Side-chain preferences at a nanobody interface with a Micrococcales phage-related protein

The starting design was a 116-residue nanobody that sat against a helix and the neighbouring loops of its target, a phage-related protein from Micrococcales. All structures were predicted, and every change in binding was a computational model's judgement of those structures, not a measurement.

Target sequence: MRDVDIRAALIAGIRREHPDSTENRVWSELAVVLGASRVDVCLVNDTLTGWEIKSPRDNFDRLDAQIRHYDQVLDFAHIVVTSKDIQRARARVPARWGIVEAIEQDGVVSLRRRRQARRNRRVDPLSLAQLLWRNEAMDELGTRGVRGSWSKATRWDLWDALVAALTVEELRAAVRGRLKARPAREADRPYKQDGATLPQRAT

Starting nanobody: QLQLVESGGGLVQAGGSLRLSCTASGSAFLMGWFRQGPGKEREFVAYINLGSGNTYYADSVKGRFTISRDNAKNTLYLQMNSLKSEDTAVYYCAAISRELGNRRVWGKGTRVTVSS

Modelled complex:
């Protein structure tokens, strides 16, 4: 069972559960904590939800760092493992994390929830702000009437200003809005079946 | 644990000046002021980055208010000049601490009333 098969099954399942493309966006390989980790699959709606995929051949060496980085930005976090790694996953991830089992039968991968994710109430406002691009950060500050010397400001200056001026809830809303509005990435699109047409997305 | 104590609020005539103080009992990397007027939500006023010295102001106060610090006294100041009746509010000191996960900690507030 390959990572790509697990990822495809996961994305298909997310889209079945969240069919309104105007309110939900699937994001692949979201860089968090300035690129220190990349979340394999994210769902952006009124929350930021992420899944880490550990295929049967993956080791868990980076998992402790991934957990710390994911918990800085995600409202809900999950690990996706095959049956052989379920107990290893339970031992390694916080109780708040969801656990999803990937099962292969007759060449078809399906997913089963083994543990429900609970909401993370300790997201880091600076790590949230750092998900915004320079122009997005400038626009959010401008909309709120916050003034500084933005033309010469570093990205660090802009992120600090966001944390200073916005509440955590305003930051969460800004980040979700910007992630939904960004141009589509090829990795987020459904696989082309015939090369002629693909379903259109609202975002 | 980081605690903030404001002082310097009071009654002042429009066009007048007032200086607010905030003493911190701990370390922060961002400090500043919010305010809440009657029947309004709390709003950003000004912040300073304690490392870089960079300052940030709301549009409504830029050019009239100046944020500064005295590191020897671990004290943050807000100099408020050319005060207007719309500046009437409870002013809250706020600080961001890395030890608290970059979360904001609030003071209890000090009232400023600008009379016409």

Residues are numbered sequentially along each chain, not by an antibody scheme. On the helix, binder L30, I96 and Y47 rested against target D160, V163 and A164, respectively, while binder N49 and N54 hydrogen-bonded to D160 and D157. Binder R104 met the backbone at the helix's end. On one flank, binder F44, Y56, Y57, D59 and K62 engaged the target loop from G145 to W150. On the other, binder N102 and R103 reached target R122 to L126.

The first mutant was F29R + N102I. Binder F29 had only grazed target D160, whereas N102 had hydrogen-bonded to D124 and lain against L126. The result was a far poorer predicted binder, with no reliable pose. Losing the D124 bond may have contributed, but the substitutions were not tested separately.

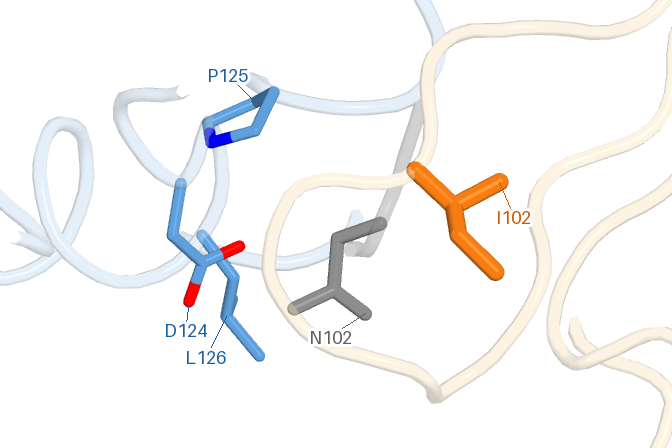
N102I laid onto the earlier pose, with the old side chain in gray, the new one in orange and target D124, P125 and L126 in blue. Each close-up shows one of several predicted models, with close polar atoms joined by dashes; some don't hold up in repeat predictions, and the text doesn't count them.

In S52T + I96D, the original serine had no consistent target partner, and the isoleucine had rested on target V163. This too was a much poorer predicted binder. It could not be placed confidently, plausibly because a carboxylate is costly to bury against valine, although S52T may have shared the blame.

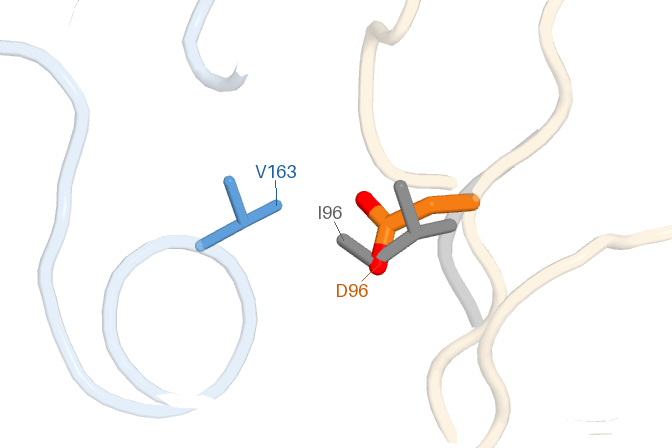
I96D beside target V163.

R104K replaced the arginine that hydrogen-bonded to the backbone of target V163, A164 and L166. Predicted binding was essentially unchanged, and the starting sequence remained the working design. Lysine kept those bonds and leaned on A164, while binder R103 gained contact with target P125. Either long, positive side chain apparently suited the carbonyl oxygens exposed where a helix ends.

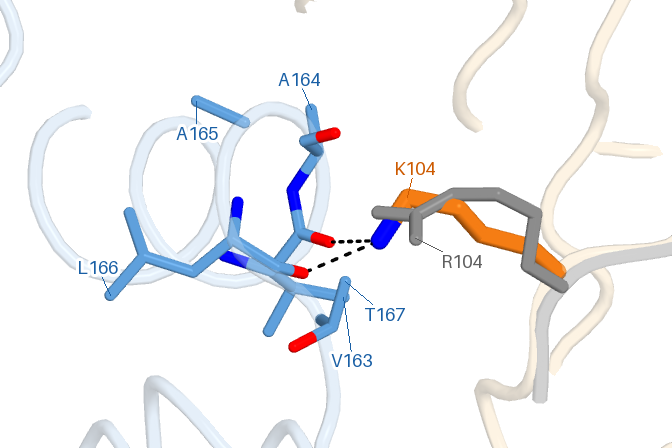
R104K with target residues V163 to T167.

Y47E + R104S altered both the tyrosine lying on target A164 and that same arginine. The pair made a far poorer predicted binder that lacked a dependable pose. Serine was probably too short to reach the helix end, and glutamate may have been unwelcome beside alanine.

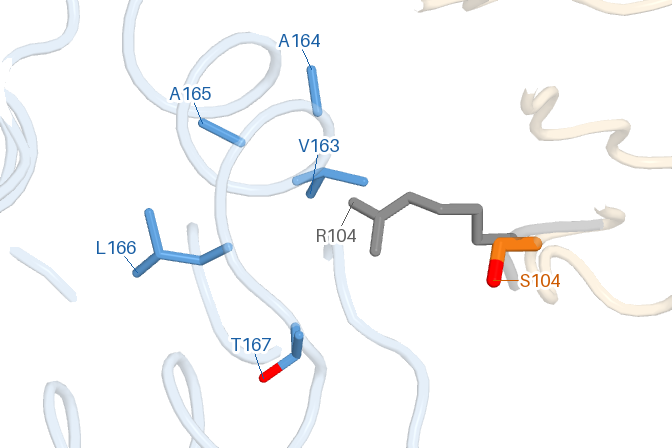
R104S laid onto the earlier pose, with target V163 to T167.

R103L removed an arginine that lay along target R122 and hydrogen-bonded to the backbone of V123. The mutant was a poorer predicted binder, and its placement was uncertain. A leucine side chain cannot donate hydrogen bonds, which may explain its poor fit to this polar loop.

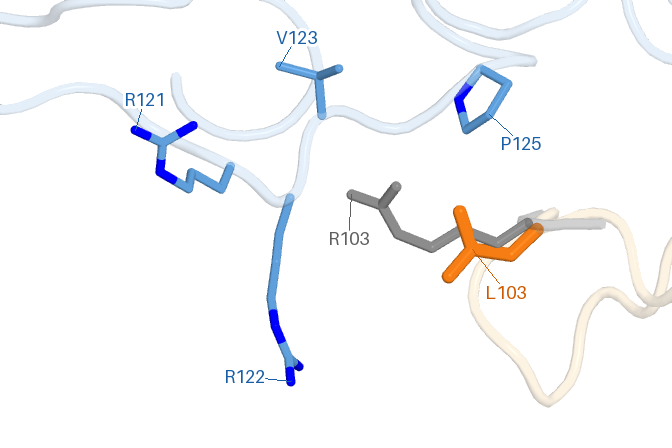
R103L with target R121, R122, V123 and P125.

L100N + R103K changed the same arginine along with a leucine that had no steady hold on the target. Again the predicted binder was poorer. Neither new residue kept a contact, suggesting that positive charge alone could not replace arginine's reach and broad guanidinium group, though L100N might also have mattered.

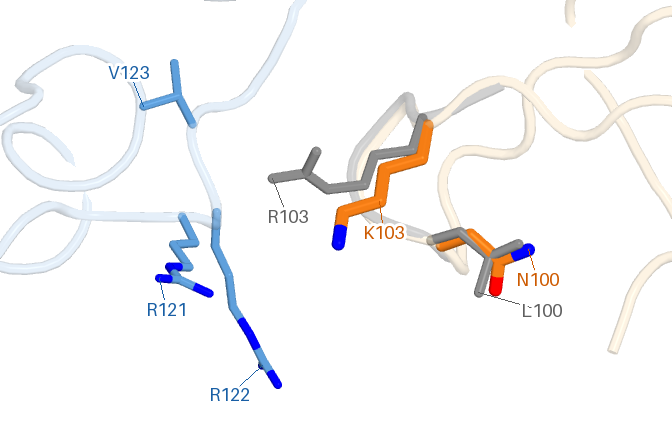
R103K and L100N with target R121, R122 and V123.

I96L + R104K made conservative changes to the residues meeting target V163 and the helix end. It proved a poorer predicted binder, without a trustworthy pose. Because R104K alone had been neutral, suspicion fell on I96L or the combination. The site may have required isoleucine's particular branching as well as its hydrophobicity.

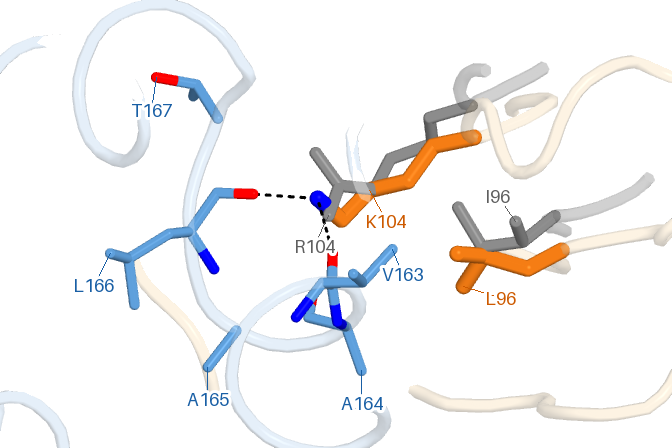
R104K and I96L with target V163 to T167.

F29Y + T55L involved two peripheral residues, which had brushed target D160 and R147, respectively. This mutant was a better predicted binder and became the working design. The new contacts were still faint, Y29 with target L126, D160 and V163, and L55 with R147 and G148. Elsewhere, binder L30 gained contact with target V163, and F44 with A164. Closer seating on the helix was a possible explanation, but neither substitution could be credited alone.

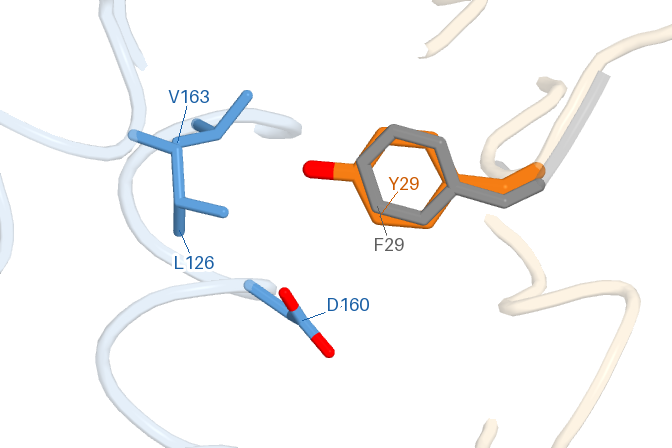
F29Y with target L126, D160 and V163.

N54L + N102F exchanged the asparagines that hydrogen-bonded to target D157 and D124. Compared with the new working design, it was a far poorer predicted binder. L54 still touched D157, and F102 lay across D124, P125 and L126, but both bonds were gone. Binder Y29 gained a hydrogen bond to target D160, while F44 left A164. Covering carboxylates with nonpolar groups was the likely cost.

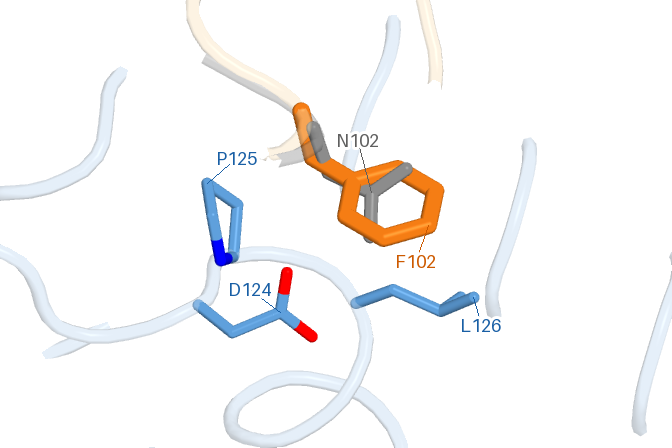
N102F, from N54L + N102F, with target D124, P125 and L126.

L30N + N102F again replaced the partner of target D124, this time together with the leucine spanning D160, V163 and A164. A much poorer predicted binder resulted, and no pose was convincing. Asparagine may have weakened the nonpolar contact with the helix, but its effect could not be separated from that of N102F.

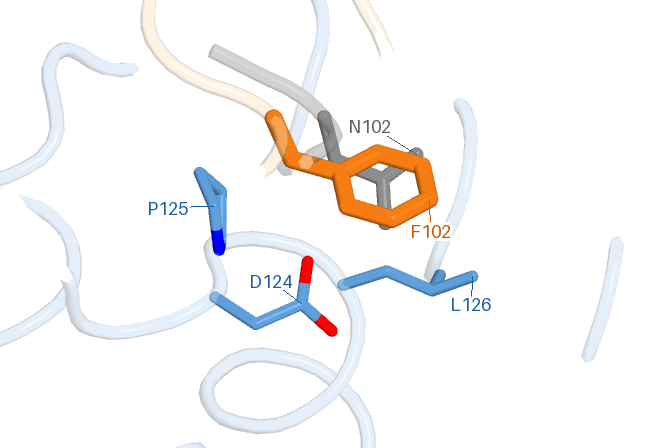
N102F, from L30N + N102F, with target D124, P125 and L126.

R104A cut the side chain bonded to the target's helix end down to a methyl group. That alone gave a far poorer predicted binder, which the model could not position reliably. Given the earlier tolerance of lysine, the loss pointed to a need for a long hydrogen-bond donor.

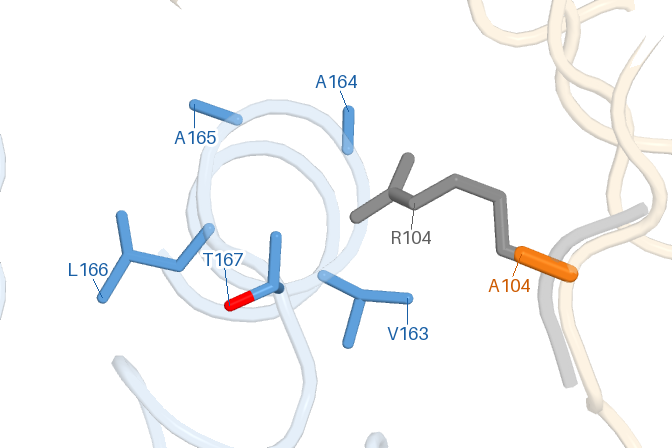
R104A laid onto the earlier pose, with target V163 to T167.

R98W replaced an arginine that had only skimmed target L126. The mutant was a far poorer predicted binder. Tryptophan found no stable partner, and contacts disappeared between binder F34 and target A165 and between binder N102 and target L126. The old residue's slight contact did not explain so large a loss; perhaps it had supported the shape of the binder loop.

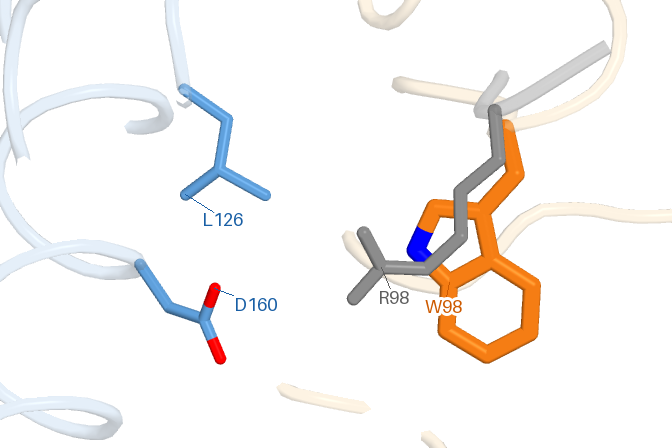
R98W with target L126 and D160.

Y47G + N102Y removed the ring resting on target A164 and replaced the asparagine bonded to D124. It yielded a better predicted binder and was carried forward as the working design. G47 had no lasting contact, and Y102 retained only L126. However, binder Y56 now reached target A164, and Y29 hydrogen-bonded to D160. Removing one tyrosine may have let another settle against the helix, although this mutant could not show which substitution helped.

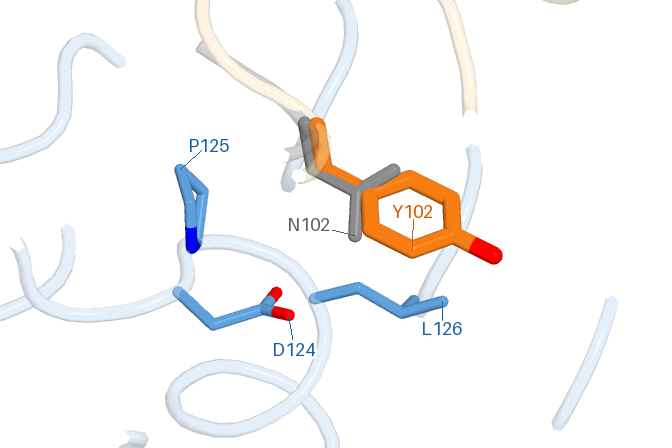
N102Y with target D124, P125 and L126.

Y102N then returned the tyrosine lying on target L126 to asparagine, leaving G47 in place. The predicted binder was better still, and it became the working design. N102 recovered its hydrogen bond to D124 and kept touching L126, while binder Y29 lost its bond to target D160. A small amide apparently suited the aspartate better than a ring did. Since this design differed from the F29Y + T55L mutant only by Y47G, the gain over that mutant belonged to the glycine.

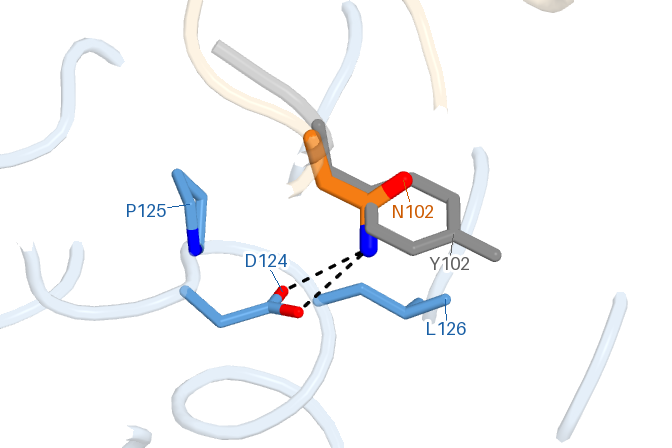
Y102N with target D124, P125 and L126.

L30H + R103T changed the leucine on target D160, V163 and A164 and the arginine that now lay against R122, bonding to its backbone despite their like charges. The combination was a poorer predicted binder. H30 hydrogen-bonded to D160 and still touched V163 and A164, but T103 made no steady contact. Binder N49 and Y56 gained contacts with D160, while Y56 left target W150, and Y57 and K62 lost their hold on R147. The gains on the helix seemingly failed to offset losses on both flanks.

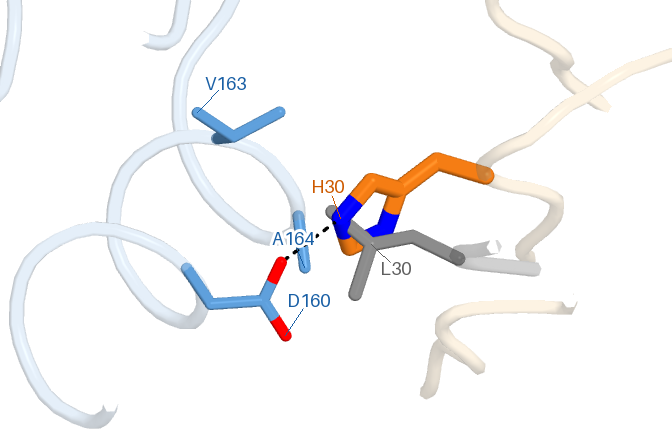
L30H with target D160, V163 and A164.

R104Q put a neutral amide in place of the arginine bonded to target V163, A164 and L166. It was a far poorer predicted binder, with no credible pose. Glutamine can donate hydrogen bonds, so the position probably also needed the length or positive charge shared by arginine and lysine.

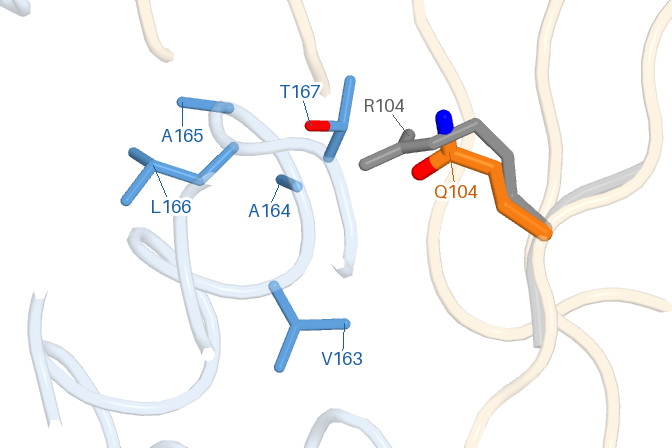
R104Q laid onto the earlier pose, with target V163 to T167.

G101V added a branched side chain where glycine had lightly touched target D124 and P125. This made a poorer predicted binder. Valine's contacts were just as faint, while binder L30 lost target D160 and N102 lost L126. The loop may have depended on glycine's small size or backbone freedom.

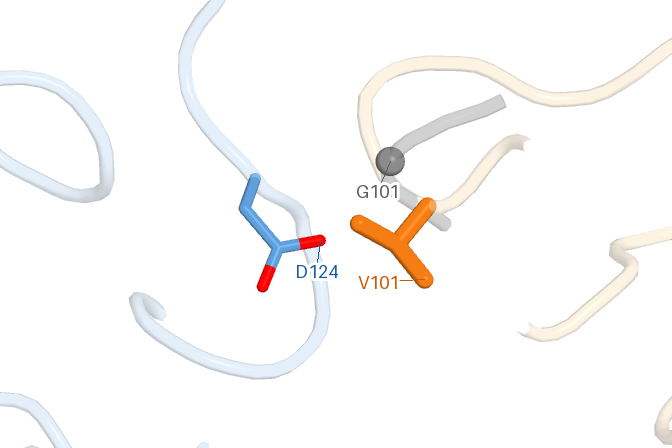
G101V beside target D124.

The best design overall was the one obtained on restoring N102. It carried F29Y + Y47G + T55L, had a confidently modelled interface and was a far better predicted binder than the starting nanobody.

Final nanobody: QLQLVESGGGLVQAGGSLRLSCTASGSAYLMGWFRQGPGKEREFVAGINLGSGNLYYADSVKGRFTISRDNAKNTLYLQMNSLKSEDTAVYYCAAISRELGNRRVWGKGTRVTVSS

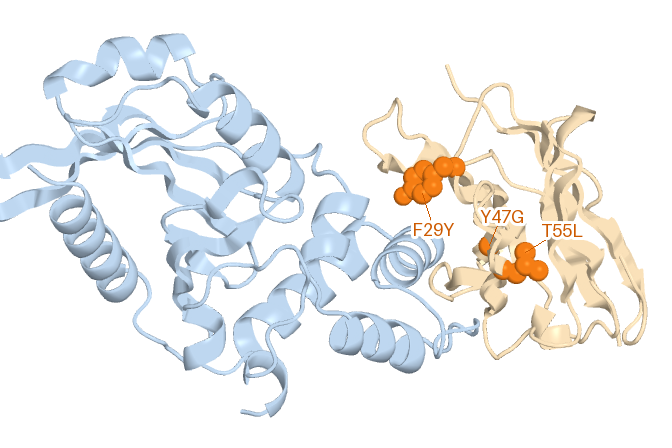
The final complex, with the target in pale blue, the binder in pale orange and side chains that differ from the start as orange spheres.

Taken together, the predictions favored a binder that covered the target helix while holding both flanks. The clearest requirement was a long, positive side chain at binder position 104, facing the backbone of target V163, A164 and L166. Nonpolar L30 and I96 appeared to suit the helix surface, although both were changed only in paired substitutions. On one flank, the model preferred asparagine at 102 for target D124 and arginine at 103 for the backbone around R122. On the other, the best design kept aromatic F44 and Y56, the backbone bonds of Y57 and D59, and the salt bridge from D59 to target R147; these positions were never varied, nor was N49, which bonded to target D160.

The predictions also favored glycine over tyrosine at binder position 47, and Y29 with L55 as a pair at the periphery. They argued against shorter, neutral residues at 104, hydrophobic replacements for the asparagines bonded to target aspartates, and added bulk at R98 or G101, where even residues that scarcely met the target mattered to predicted binding.